Student: The target is an archaeal RNA-binding protein: MIGSSSGTSPWSEDVMRQQTIINHQIPCSRPLPMSLHHITWRATASGLADENVVADALAWLIGDDEAIEIERTTSYHGSELHMIEAKITRKGPALKALAMLGTANLQTILEELEQRLDESNTIHFRLDFNALIDGVVQLAEGDGPTVKGQTKVQVFPGQEGAAEAASTIEAAMKIADAAQE

The starting design is a 64-residue minibinder: MERARQILRHMLEYSAREGSTREQLEQSLRRLIQKYALFQPGFSDEQLDELFRDGMEVIRRLMQ

Structure prediction before any mutation:
């Protein structure tokens, strides 16, 4: 059925409005918005990078110093690899952390969702590290150092992953808009 | 306060090492503090002013 969702509607707006009013006589008061299982930020520091600066930038970004973990690994190649990770596994804080990307970045992720959403309902994005150090949260576009972010969208059986991911990004955008007002 | 001060100092020092000018460091400091004010509750206006003054002192020392 093509014509009911676009173009000219076969019903008047008054009829559709009255149907809506009747259907809303039984209020549903459960606040169950879109949610995330977690959000994770990861960056590596190898040899020449200052891991303390990376960890500090992540602590600033997420607002939680205790969520930062540093893993130091020595490869058989003789190089040291330092993984700095921040992970938030609580639904409210995770959504707020996603909102910290800001409306412009979230809009870009939403427009590119097909490319960024994987089969596990995880959205992937990268931030420019040098911008982050200067207090600018900006999606990465070049070959410079980055911070990799990912967030797993909570999707229940029967829901569409892409639709829930889009709704969750829109919820984060509302939080970001409210914080700037 | 001490952890936030340390975070700001380290980020400013890194930016200066990478070639940022005094003006760029001052802009960065304002952005870094603004995020604390908007997204990370717990700092009073007086504390934010103190962080700003501390950051400006760091910038002054770096740019002598």
């Amino acid at each position: 059925m093509i014509g009911s969702s676009s173009g000219t509607s076969p019903w008047s707006e008054d009829v559709m409005r009255q149907q809506t009013i009747i259907n809303h006589q039984i209020p549903c008061s459960r606040p169950l918005p879109m949610s995330l299982h977690h959000i994770t930020w990861r960056a590596t520091a190898s040899g020449l990078a200052d891991e303390n600066v990376v960890a500090d930038a992540l602590a600033w970004l997420i607002g939680d110093d205790e969520a930062i973990e540093i893993e130091r690994t020595t490869s058989y190649h003789g190089s040291e690899l330092h993984m700095i990770e921040a992970k938030i596994t609580r639904k409210g804080p995770a959504l707020k952390a996603l909102a910290m990307l800001g409306t412009a970045n979230l809009q870009t992720i939403l427009e590119e969702l097909e490319q960024r959403l994987d089969e596990s309902n995880t959205i992937h994005f990268r931030l420019d590290f040098n911008a982050l150090i200067d207090g600018v949260v900006q999606l990465a576009e070049g070959d410079g150092p980055t911070v990799k972010g990912q967030t797993k969208v909570q999707v229940f059986p029967g829901q569409e992953g892409a639709a829930e991911a889009a709704s969750t990004i829109e919820a984060a955008m509302k939080i970001a808009d409210a914080a700037q007002e | 306060m001490e952890r936030a001060r340390q975070i700001l100092r380290h980020m400013l020092e890194y930016s200066a090492r990478e070639g940022s000018t005094r003006e760029q460091l001052e802009q960065s400091l304002r952005r870094l503090i603004q995020k604390y004010a908007l997204f990370q509750p717990g700092f009073s206006d007086e504390q934010l002013d103190e962080l700003f003054r501390d950051g400006m002192e760091v910038i002054r020392r770096l740019m002598q």

Where do they meet?

Tutor: Binder helix 1 lies against target V53, D56, A57, W60 and I133, with binder R3 forming salt bridges to target D56 and D65. Helix 2 and the following loop cover target W60, M100, A179 and the stretch from D134 to V136. All structures and binding effects here are computed, not measured, and reflect how a prediction model judges the interface.

Student: Does the binder substitution K35P bring stronger predicted binding than the starting design?

Tutor: Yes, far stronger binding is predicted. The helix 2 lysine touches target W60, L61 and M100, and proline keeps W60 and M100. Its rigid, uncharged ring may suit this nonpolar patch better than a flexible, charged chain. This mutant becomes the incumbent, the best design so far and the base for further substitutions.

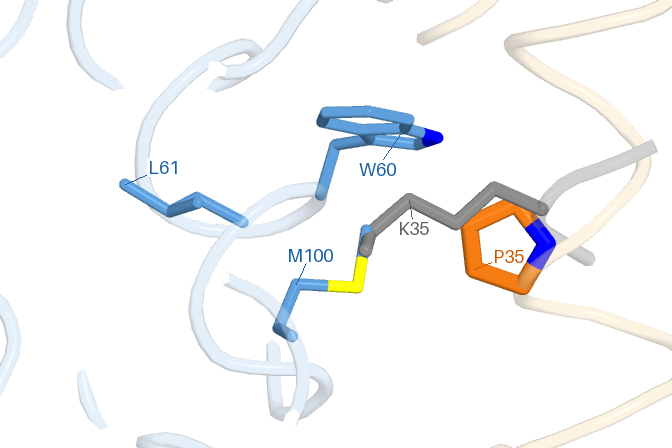
K35P beside target W60, L61 and M100, with the old side chain gray, the new one orange and target residues blue. In every panel, a dashed line is a polar contact in that particular model; the discussion ignores those that don't recur across predictions.

Student: Would M11V be a step backward?

Tutor: Yes, modelled binding worsens. Methionine reaches from helix 1 to target A57, W60 and I133, whereas valine touches only I133. The binder shifts, and its S15 loses a hydrogen bond to target D134. Valine is probably too short, or branches too near the backbone.

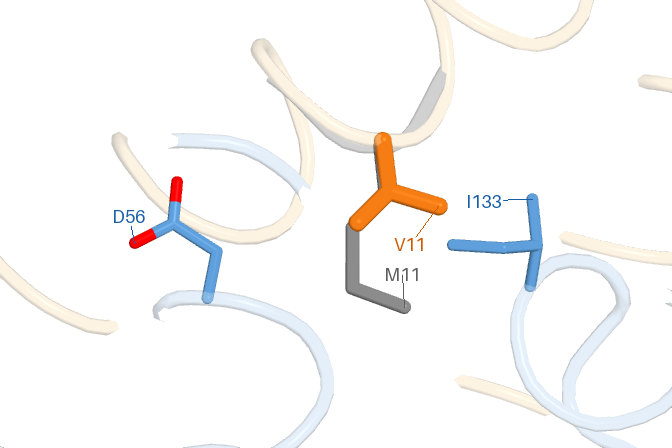
M11V near target D56 and I133, with the old binder laid onto the new pose.

Student: Is M11I/R31Y predicted to be affinity-enhancing, affinity-reducing or affinity-neutral?

Tutor: Affinity-reducing, as modelled. Isoleucine also keeps only target I133. On helix 2, tyrosine still rests on target G135 and V136 but lacks arginine's hydrogen bond to the D134 backbone. The pose moves: binder S15 loses its bond to D134, binder S28 gains one, and binder F39 meets target A99. Either substitution could be responsible.

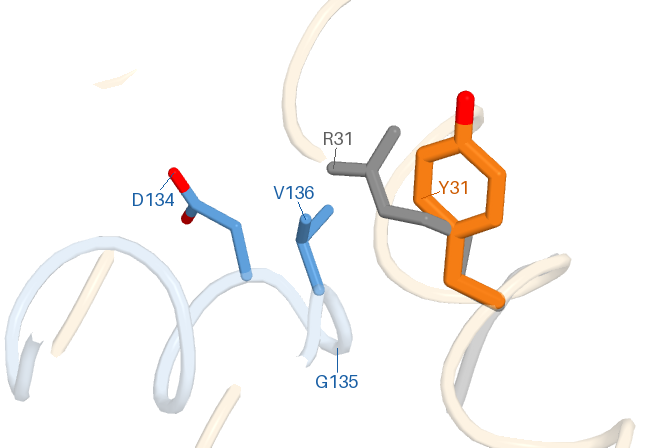
R31Y beside target D134, G135 and V136.

Student: What is the expected binding consequence of S15M/P35R?

Tutor: Decline, and a large one. Methionine trades serine's hydrogen bond to target D134 for packing against I133 and D134. Arginine keeps proline's partners, adds target L61 and hydrogen-bonds to the L61 and M100 backbones. These additions may not repay losing the ring or the serine bond, though the two effects cannot be separated.

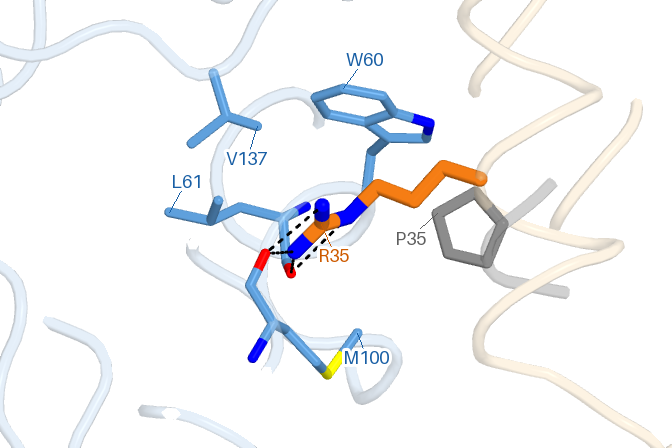
P35R among target W60, L61, M100 and V137.

Student: Does M11R/L32Q leave affinity intact?

Tutor: No, predicted affinity drops steeply. In the incumbent, binder M11 and L32 both lie against target W60, with L32 also making a backbone hydrogen bond to it. The mutant cannot be placed reliably, so its contacts are unknown. Polar side chains plausibly make poor cover for that aromatic surface.

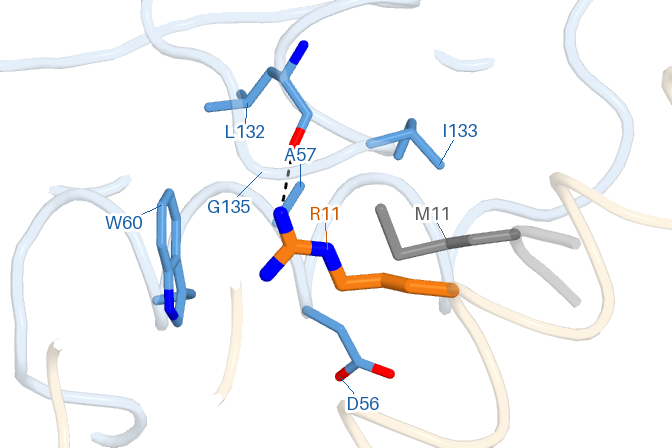
M11R with target D56, A57, W60 and I133.

Student: What's the binding outcome of R31P?

Tutor: No meaningful shift is predicted, so the incumbent keeps arginine. Proline retains target G135 but gives up V136 and the bond to the D134 backbone. As the binder resettles, its S28 also loses a bond to that backbone, while its L32 and F39 pick up target D134 and A99, respectively. The gains may offset the losses.

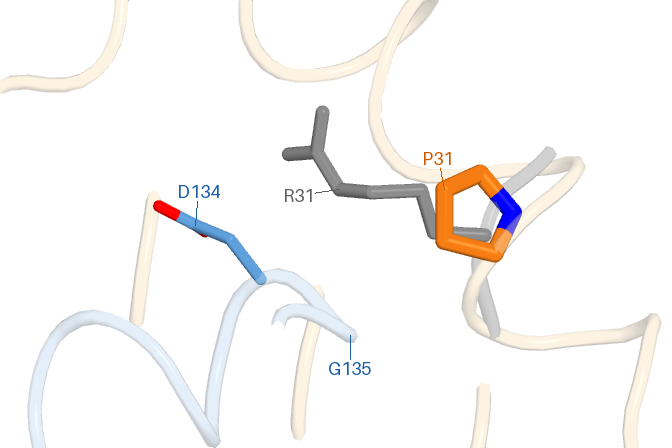
R31P near target D134 and G135, with the old binder laid onto the new pose.

Student: Does M11Q bind more strongly than the incumbent?

Tutor: No, computed binding weakens greatly. Glutamine only grazes target D56, A57, W60 and I133, where methionine fits against the latter three. Since the side chains are similar in length, polarity is the likely problem.

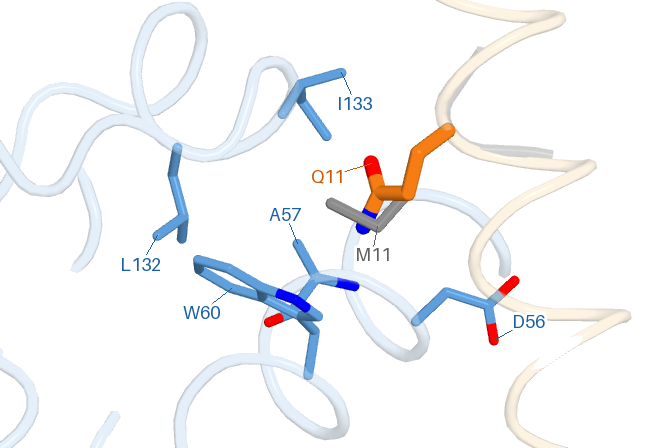
M11Q among target D56, A57, W60 and I133.

Student: Would Q40G set the binder back?

Tutor: No, it is a predicted step forward, and joins K35P in the incumbent. Both glutamine and glycine merely brush target G63 from the binder's loop, so contacts don't explain the gain. Glycine may let the loop turn more comfortably.

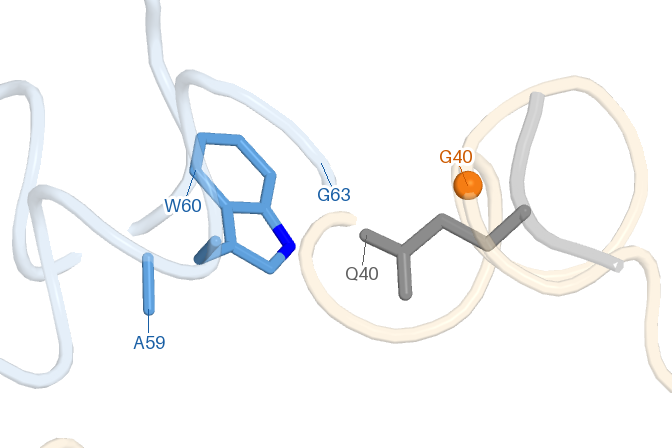
Q40G near target A59, W60 and G63.

Student: How would you categorise the effect of M11L/L38F on affinity?

Tutor: Affinity-enhancing in the prediction, and both substitutions carry forward. The incumbent's methionine touches target A57 and I133, while leucine keeps A57. At position 38 on helix 2, leucine touches only target A179, whereas phenylalanine adds K96 and I175, plus a backbone hydrogen bond to K96. Binder L32 also gains contact with target D134. This mutant alone cannot assign the credit.

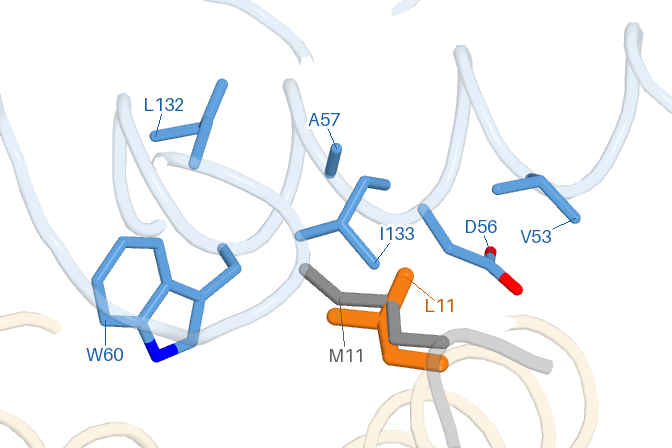
M11L among target V53, A57, W60 and I133.

Student: What verdict describes the predicted consequence of the reversion L11M?

Tutor: None. Methionine keeps target A57 and regains I133, while binder L32 lets go of target D134. Leucine stays in the incumbent, but the two seem interchangeable, which points to L38F as the source of the preceding gain.

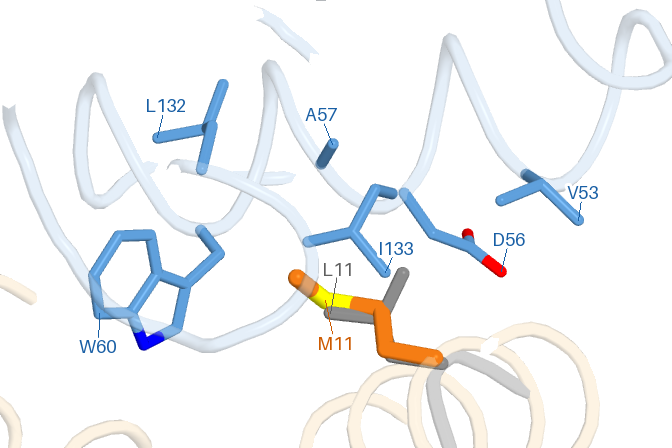
L11M among target V53, A57, W60 and I133.

Student: Is affinity preserved with L11G?

Tutor: No, modelled affinity falls. Leucine's contact with target A57 disappears, and glycine hardly reaches I133. Removing the side chain probably leaves a gap and may also loosen helix 1.

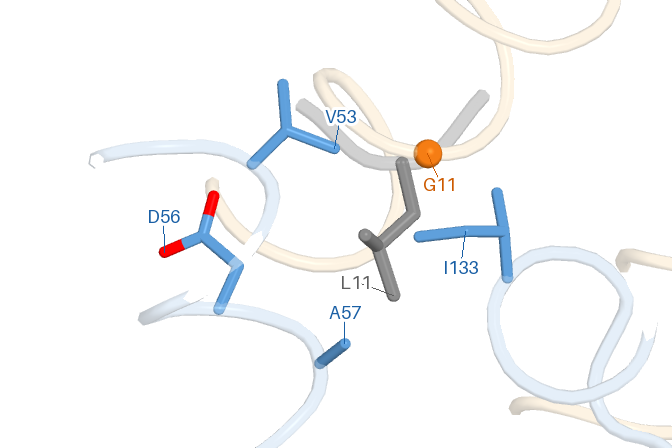
L11G near target V53, D56, A57 and I133.

Student: What happens to binding with G40F?

Tutor: A reduction is predicted. Where glycine just skims target G63, phenylalanine presses against W60, G63 and M100. However, binder F38 and F39 both stop packing against target K96, and the backbone hydrogen bond to it passes from F38 to F39. Fitting in the new ring seems to disturb its neighbours.

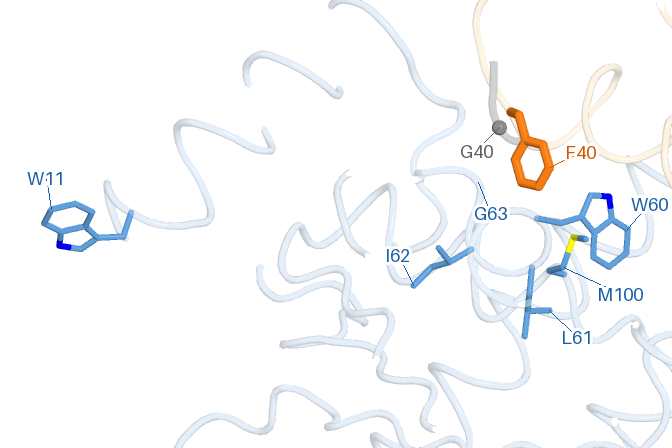
G40F among target W60, G63 and M100.

Student: Does the reversion F38L strengthen binding over the incumbent?

Tutor: No, predicted binding weakens. Leucine holds on to target A179 but loses I175 and K96, including the hydrogen bond. This isolates the benefit of phenylalanine, whose larger ring appears to bridge those residues.

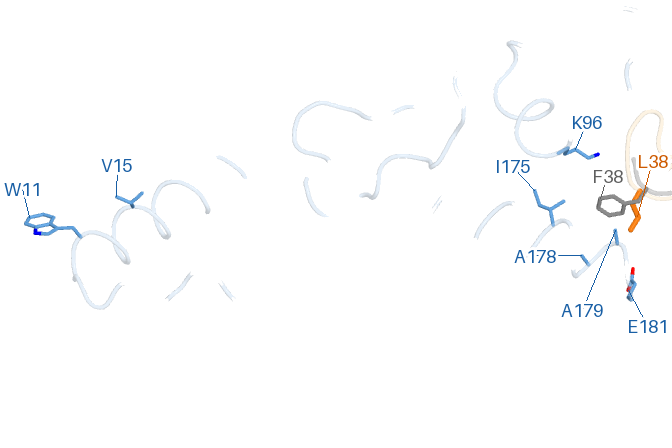
F38L beside target K96, I175 and A179.

Student: Would P35S be a step backward?

Tutor: Yes, computed binding is far worse. Proline sits against target W60 and M100, but the serine mutant has no dependable placement from which to read contacts. Being small and uncharged is apparently not enough, so proline's nonpolar ring or its constraint on the backbone probably matters.

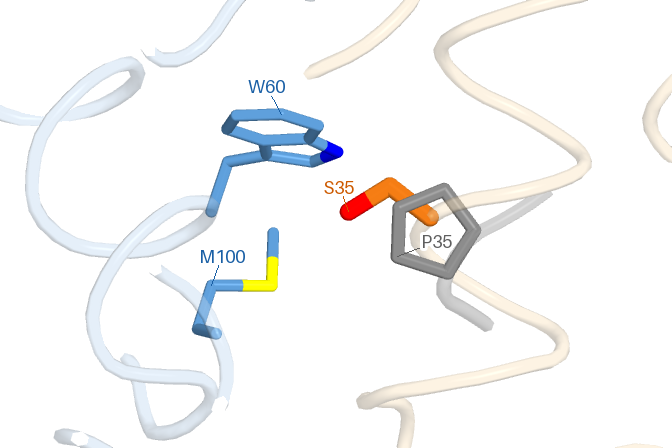
P35S near target W60 and M100, with the mutant laid onto the earlier design's pose.

Student: Is Y14R/F38N expected to enhance affinity, reduce it or leave it alone?

Tutor: It is expected to reduce it sharply. In the incumbent, binder Y14 covers target V53 and I133, and binder F38 covers target K96, I175 and A179. The mutant's pose is too uncertain to describe. Losing aromatic cover on both patches is a plausible cause, though neither substitution is isolated.

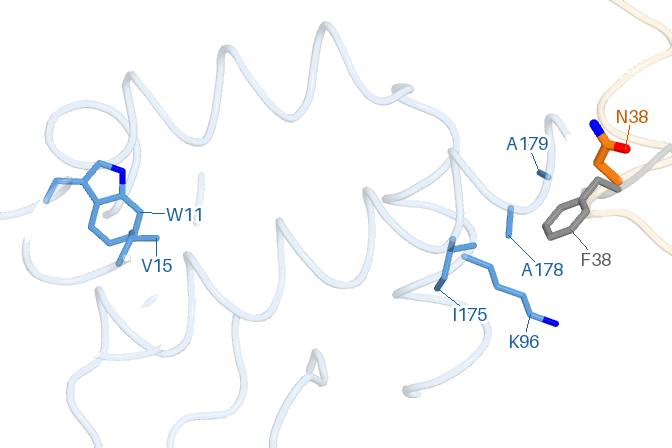
F38N with target K96, I175 and A179.

Student: Which design comes out best overall?

Tutor: The one carrying M11L/K35P/L38F/Q40G, which has a confidently modelled interface and is predicted to bind far better than the start: MERARQILRHLLEYSAREGSTREQLEQSLRRLIQPYAFFGPGFSDEQLDELFRDGMEVIRRLMQ

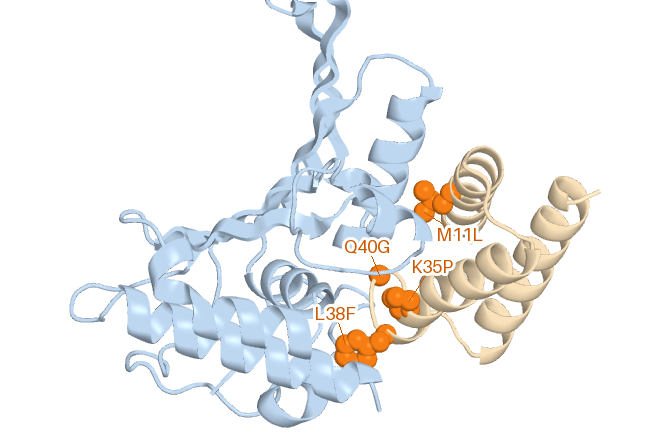
The final complex, with the target pale blue, the binder pale orange and side chains that differ from the start as orange spheres.

Student: So what does this target want from a binder?

Tutor: The predictions favor nonpolar cover around target W60 and M100, supplied by binder L32, P35, Y36 and F39, with proline at 35 giving the largest gain. They also favor phenylalanine at binder position 38 to span target K96, I175 and A179, leucine or methionine at 11 against target A57, and glycine at 40 in the loop. Binder Y14 covers target V53 and I133.

Polar contacts surround this core: binder R3 and H10 engage target D56, and binder S15, S28 and R31 engage target D134. Of these, only R31 is substituted alone, and it tolerates proline.

The predictions disfavor polar, tiny or beta-branched residues at binder position 11, lysine or serine at 35, and a bulky ring at 40. Paired polar substitutions at 11 and 32, or at 14 and 38, also fare poorly. Extra contacts alone do not ensure better predicted binding, so weigh each against what its neighbours lose.